User: How can a small protein grip a mostly helical surface where a few hydrophobic side chains lie among many charged ones? The target is the nucleotide-binding protein BamMC406_2474 from Burkholderia ambifaria, and the design is a 79-residue minibinder.

Target sequence: MPSFDVVSEANMIEVKNAIEQSNKEISTRFDFKGSDARVEQKERELTLFADDDFKLGQVKDVLINKLAKRNVDVRFLDYGKVEKIGGDKVKQIVTVKKGVTGDLAKKIVRLVKDSKIKVQASIQGDAVRVTGTKRDDLQSVIAMLRKDVTDTPLDFNNFRD

Starting binder: MEEEFRALPPLIKTEEERHLYYYLEAQFEGYVEARALGEGGAIEAEIHRQRAISAARAIRKKVPRRDRPAFDAMIRALQ

Predicted complex (target, then binder):
Amino acid sequence: MPSFDVVSEANMIEVKNAIEQSNKEISTRFDFKGSDARVEQKERELTLFADDDFKLGQVKDVLINKLAKRNVDVRFLDYGKVEKIGGDKVKQIVTVKKGVTGDLAKKIVRLVKDSKIKVQASIQGDAVRVTGTKRDDLQSVIAMLRKDVTDTPLDFNNFRD
Amino acid sequence: MEEEFRALPPLIKTEEERHLYYYLEAQFEGYVEARALGEGGAIEAEIHRQRAISAARAIRKKVPRRDRPAFDAMIRALQ
């Protein structure tokens, strides 16, 4: 039976490269000179450091611009609370989301059901599998999901006939 | 459609809107570049086109109603 998977995965190689580019720019800009501004990465957790809230916003803009230029969708980012770390210095943890899980998976299954397109949607780990008998129905589901799901980036792969 | 992109209102209302705009801009630029390659860029152009539409739709939901027609025109031009 024809099927495909709905997935949501950031390219973590491009994330790493964007962070390297961000830190290079920060290290060379005069307005960051002498500051503790930087981005650290531990897997999917990105920690942004700055000497105050205003500079944190600037660090964030540098990072987001580099991510965007490397085709990493900014909607993958989940922003944590800004934390004070001594003196006026601040940090913020930004997590790169992974997969179609939890509320997002349930939303996709509900949207497919409510579309009344003759397909079945099932949660498969961190993806949603869509199965039907007609290729046109599968394409209609893809078009609908691209239109209606705007808070998280989606991709479609594992096409089977 | 370059005209429609340039006609977009300035988006400085929130950090989130500005960050989505950075991504939309990158996808639009990638689309224009890939289209310039003709057949050799067709797959890349389609990927950028879909991503630009997705980003534009997300921004459209966040901006005031008066700004939505500009994003609608952009989306139509990409389709």

Advisor: It has to cover nonpolar surface while finding partners for the polar groups it takes out of water. All structures and outcomes here are computed predictions, not measurements. Target residues are identified as such; all others are the binder's.

User: On binder helix 2, R18 forms a salt bridge with target D61, while H19 lies against target K60 and I64 and hydrogen-bonds to target D61 and Y79. Are R18N and H19Y likely to make the binder stickier?

Advisor: No, it is predicted to be less sticky. N18 has no lasting contact, and Y19 touches target K60, I64 and Y79 without either hydrogen bond. E16 replaces E15 as the partner of target K60. Losing both polar links to target D61 is a plausible cause.

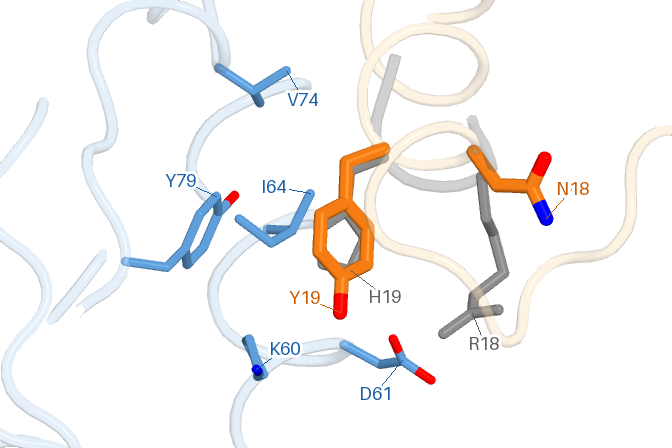
H19Y and R18N near target K60, D61, I64 and Y79, with old side chains gray, new ones orange and target residues blue. In every panel, a dashed line is a polar contact in that particular model; the text goes by what most predictions agree on, which may be fewer bonds.

User: Y22, also on helix 2, rests on target I64. I need a binder at least as good as the start. Does R18Y with Y22E clear that bar?

Advisor: No, it is predicted to fall short. Y18 finds no steady partner, E22 trades target I64 for a hydrogen bond to target N65, and H19 loses its bond to target D61. The new bond probably cannot repay those losses.

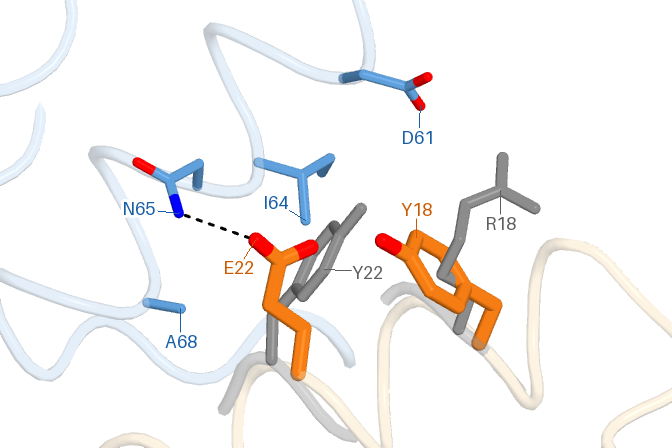
Y22E and R18Y with target D61, I64, N65 and A68.

User: Y23 on helix 2 spans target A68, N71, V72, D73 and V74, and K61 on helix 3 hydrogen-bonds to target T150. Is Y23M with K61T a gain, a loss or neutral for binding?

Advisor: A large predicted loss. M23 misses target N71, and T61 only grazes target T150. Methionine may cover this patch less well than a broad ring, and threonine may be too short, but their effects cannot be separated.

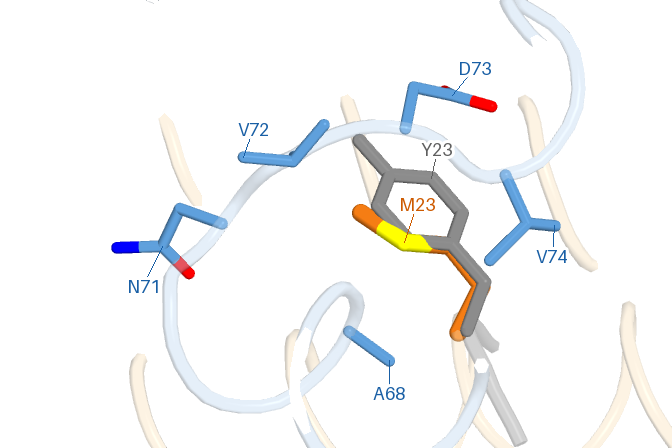
Y23M with target A68 and N71 through V74.

User: On helix 3, Q50 leans on target R146 and A55 skims target R75. True or false: Q50E with A55V strengthens binding.

Advisor: True, predicted binding improves slightly, making this the best design so far. E50 and V55 only brush those same arginines, while A58 gains contact with target T150 and K61 bonds to the backbone of target D148. A negative charge near target R146 may help even without close contact.

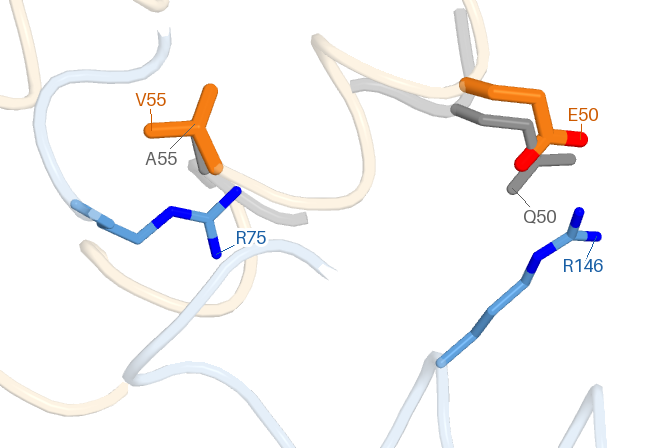
Q50E and A55V with target R75 and R146.

User: Back on helix 2, A26 sits against target A68 and Q27 hydrogen-bonds to target N71. Would adding A26D and Q27Y make the binder stickier?

Advisor: No, it is expected to be far less sticky. The variant has no reliable placement on the target, so its contacts cannot be read. A charge facing target A68 or a bulky ring replacing the amide could each spoil the fit.

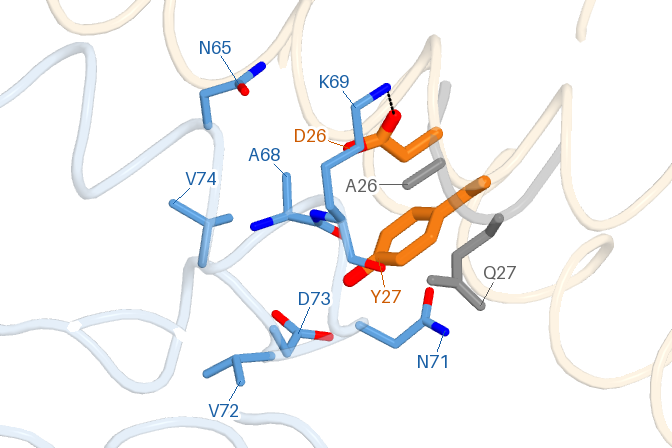
A26D and Q27Y with target N65, A68, K69 and N71 through V74.

User: On helix 3, H48 just reaches target N71, as E50 does target R146. Does H48I with E50Q at least match the best design so far?

Advisor: No, its predicted binding falls far short. I48 has no stable contact, Q50 still grazes target R146, and R51 now meets target N71. Removing the charge or the ring may matter, though these modest contact shifts hardly explain so large a drop.

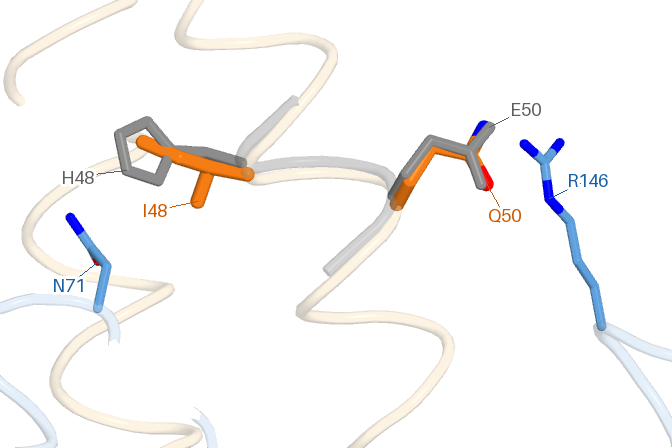
E50Q and H48I with target N71 and R146.

User: Y23 covers target A68 and N71 through V74, while R57 on helix 3 lies against target K147. How would you label Y23H with R57Q: gain, loss or neutral?

Advisor: Loss, and a large one as modelled. H23 gives up target N71 and V72, and Q57 only skims target K147 and T150. Both side chains are smaller, so reduced coverage is a likely reason.

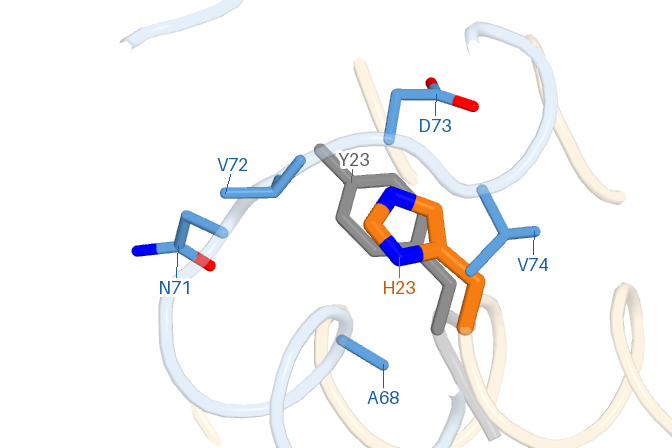
Y23H with target A68 and N71 through V74.

User: Y23N replaces that same tyrosine, and Q27S replaces the hydrogen-bond partner of target N71. True or false: together they strengthen binding.

Advisor: False; computed binding gets weaker. N23 hydrogen-bonds to the backbone of target V72 and V74 but leaves target A68 and N71, and S27 scarcely reaches target N71. The new bonds apparently do not make up for what is removed.

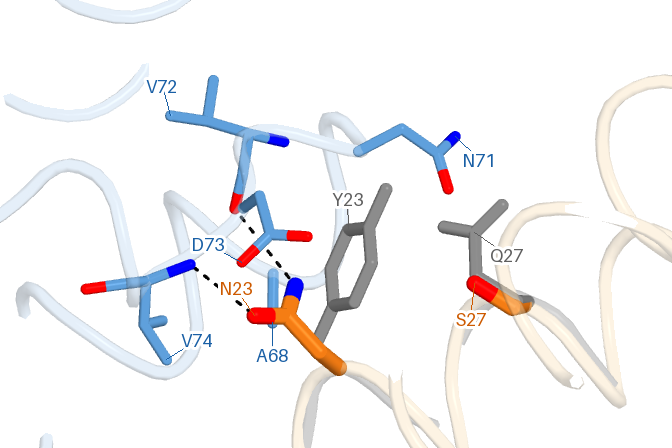
Y23N and Q27S with target A68 and N71 through V74.

User: A52 and A56 on helix 3 have no steady contact with the target. Are A52V and A56L likely to make the binder stickier?

Advisor: Yes, slightly stickier by prediction, so both carry forward. Neither new residue engages the target, and the contacts offer no explanation. Larger hydrophobic side chains might improve the binder's own packing.

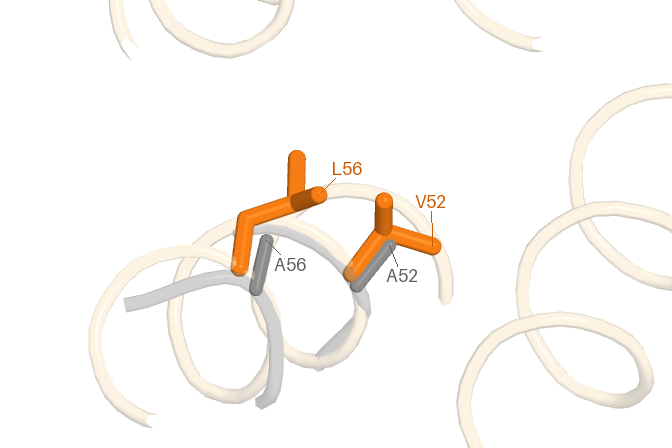
A52V and A56L, with no target residue close enough to draw.

User: H19 touches target K60 and I64 and bonds to target D61 and Y79, while H48 brushes target N71. Is a variant with H19Q and H48L at least as good as the best design so far?

Advisor: No, it is predicted to fall well below it. Q19 keeps target I64 and the bond to target Y79 but loses target K60 and D61. L48 makes no lasting contact. The missing bond to target D61 may contribute to this large loss, but either change could be responsible.

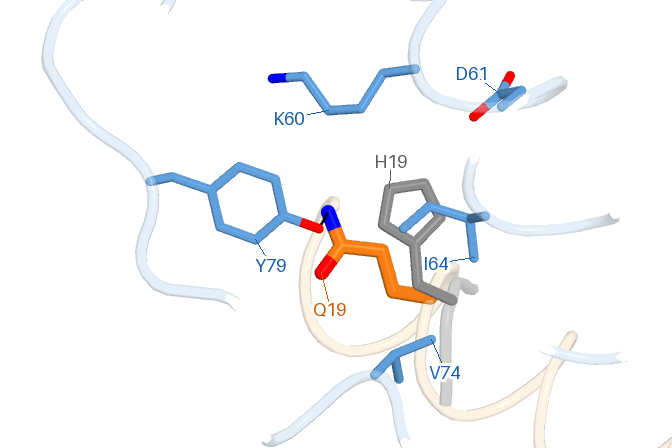
H19Q with target K60, D61, I64, V74 and Y79.

User: Neither E25 on helix 2 nor M74 on helix 4 has a regular target partner. Gain, loss or neutral for E25Q with M74F?

Advisor: A slight predicted gain, and both changes stay. Neither engages the target, but Y22 now touches target D61, and E15 is no longer close to that like charge. Any benefit is probably indirect.

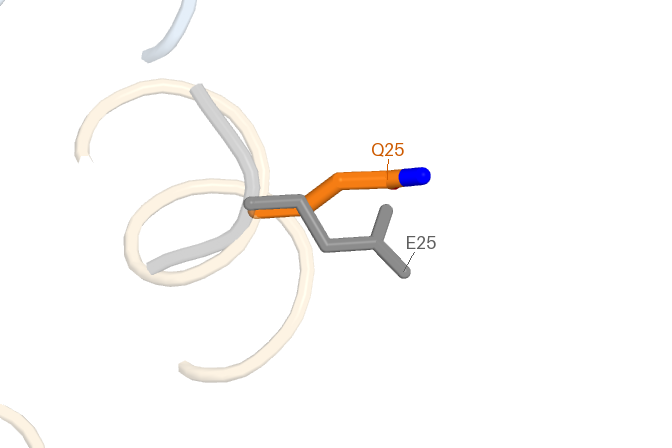
E25Q, with no target residue near enough to show.

User: On helix 3, I43 has no steady target contact and H48 grazes target N71. True or false: I43A with H48F strengthens binding.

Advisor: False; predicted binding is essentially unchanged, so neither is kept. F48 settles against target N71. A flat ring may suit this position better than isoleucine or leucine, although each comes with a different second change.

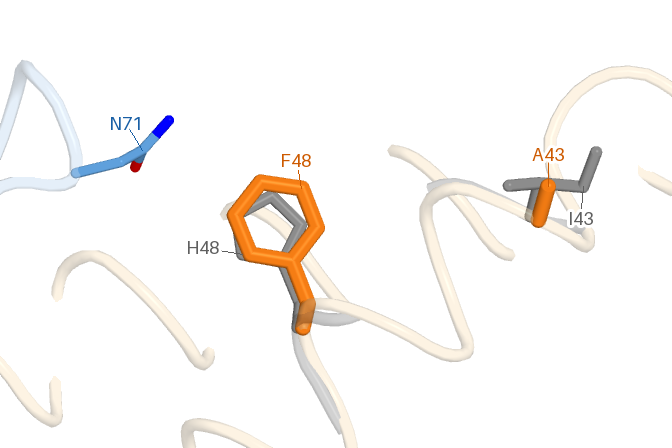
H48F and I43A with target N71.

User: Y23 still spans target A68 and N71 through V74, and R51 on helix 3 lightly touches target N71. Should Y23R with R51Q be stickier?

Advisor: No, far less sticky in the prediction, with no trustworthy bound arrangement. A flexible, charged arginine may be a poor substitute for the aromatic ring, but there are no dependable contacts to confirm that or to clear R51Q.

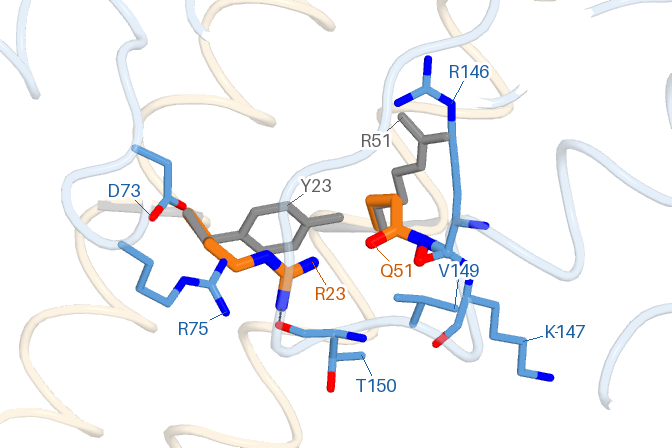
Y23R and R51Q, with the old binder overlaid on the new pose, near target D73, R75, R146, K147, V149 and T150.

User: L37 on helix 2 has no steady target contact, while E50 by now forms a salt bridge with target R146. Does L37A with E50Q meet the bar of the best design so far?

Advisor: No, modelled binding falls short. A37 remains unengaged, Q50 only brushes target R146, and A58 loses contact with target R75. The broken salt bridge is the likeliest cause.

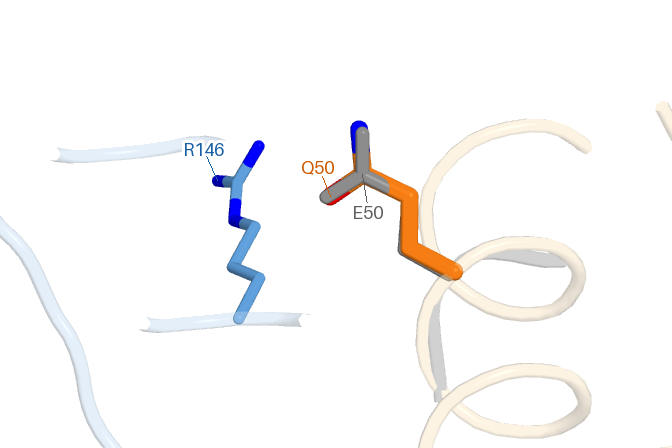
E50Q with target R146.

User: E17, like L37, sits on helix 2 without a steady target partner. Is E17Q with L37A a gain, a loss or neutral?

Advisor: A slight computed gain, so both are kept. Neither engages the target, and H19 even loses its bond to target Y79, so contacts do not explain it. Since L37A is tolerated here, E50Q looks more responsible for the previous loss.

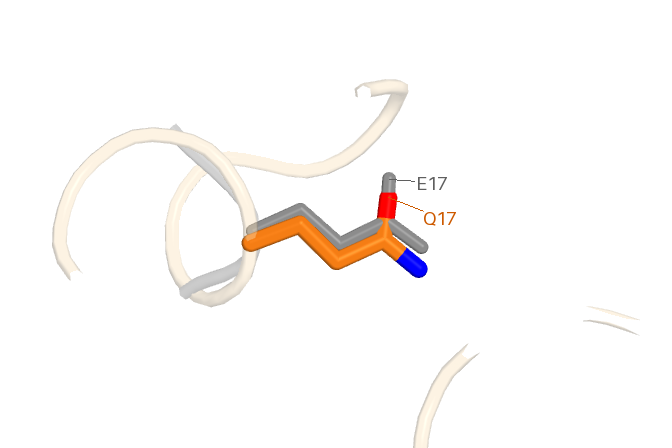
E17Q, with no target residue within drawing range.

User: H19 lies against target K60 and I64 and bonds to target D61, and Y22 rests on target I64. True or false: H19W with Y22H strengthens binding.

Advisor: False; binding is predicted to weaken. W19 touches target K60, I64 and Y79 but lacks the bond to target D61, while H22 keeps target I64. Every replacement for H19 loses that bond, suggesting that it matters, though none is tested alone.

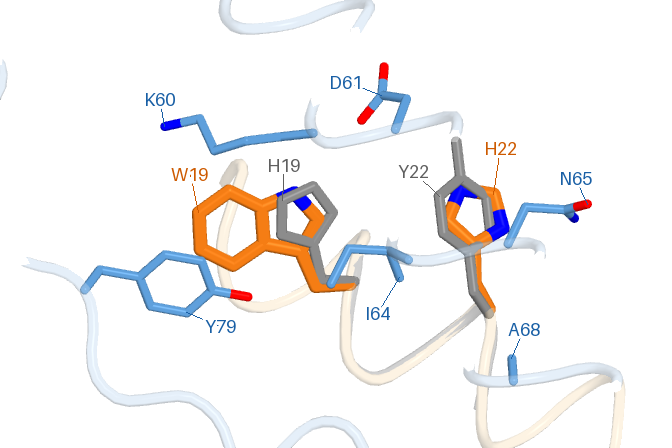
H19W and Y22H with target K60, D61, I64, N65, A68 and Y79.

User: Which design is best overall?

Advisor: The one carrying E17Q, E25Q, L37A, Q50E, A52V, A55V, A56L and M74F. Its small steps add up to far better predicted binding than the start, with a confidently modelled interface.

Final binder: MEEEFRALPPLIKTEEQRHLYYYLQAQFEGYVEARAAGEGGAIEAEIHRERVISVLRAIRKKVPRRDRPAFDAFIRALQ

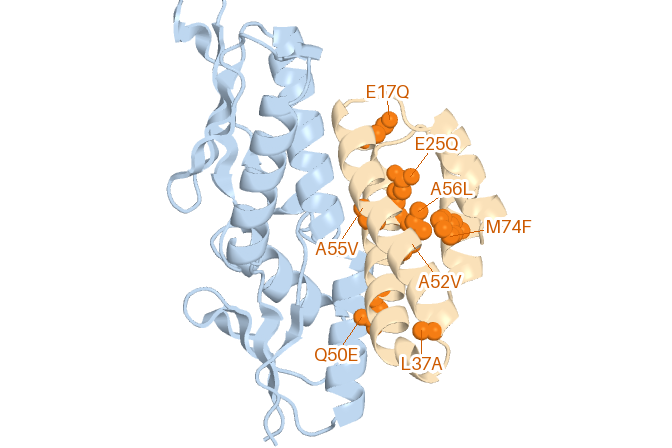
The final complex, with the target pale blue, the binder pale orange and side chains that differ from the start as orange spheres.

User: What does this target want from a binder?

Advisor: The predictions favor close packing bordered by matched polar groups, though paired changes leave individual roles inferred. On helix 2, that means a broad tyrosine at 23 across target A68 and N71 through V74, Y22 on target I64, small A26 against target A68, and the Q27 amide bonded to target N71. R18 and H19 supply a positive charge and a hydrogen bond to target D61, while E15 and E29 pair with target K60 and K69.

On helix 3, they favor an acid at 50 for target R146, long side chains at 57 and 61 for target K147 and T150, and perhaps a ring at 48. S54 and A58 join L20 around target R75.

They disfavor replacing Y23, leaving target D61 without its polar partners, neutralizing E50, or putting charge and bulk at 26 and 27. They favor keeping that interface intact while adjusting hydrophobic packing and trimming negative charge at positions outside it.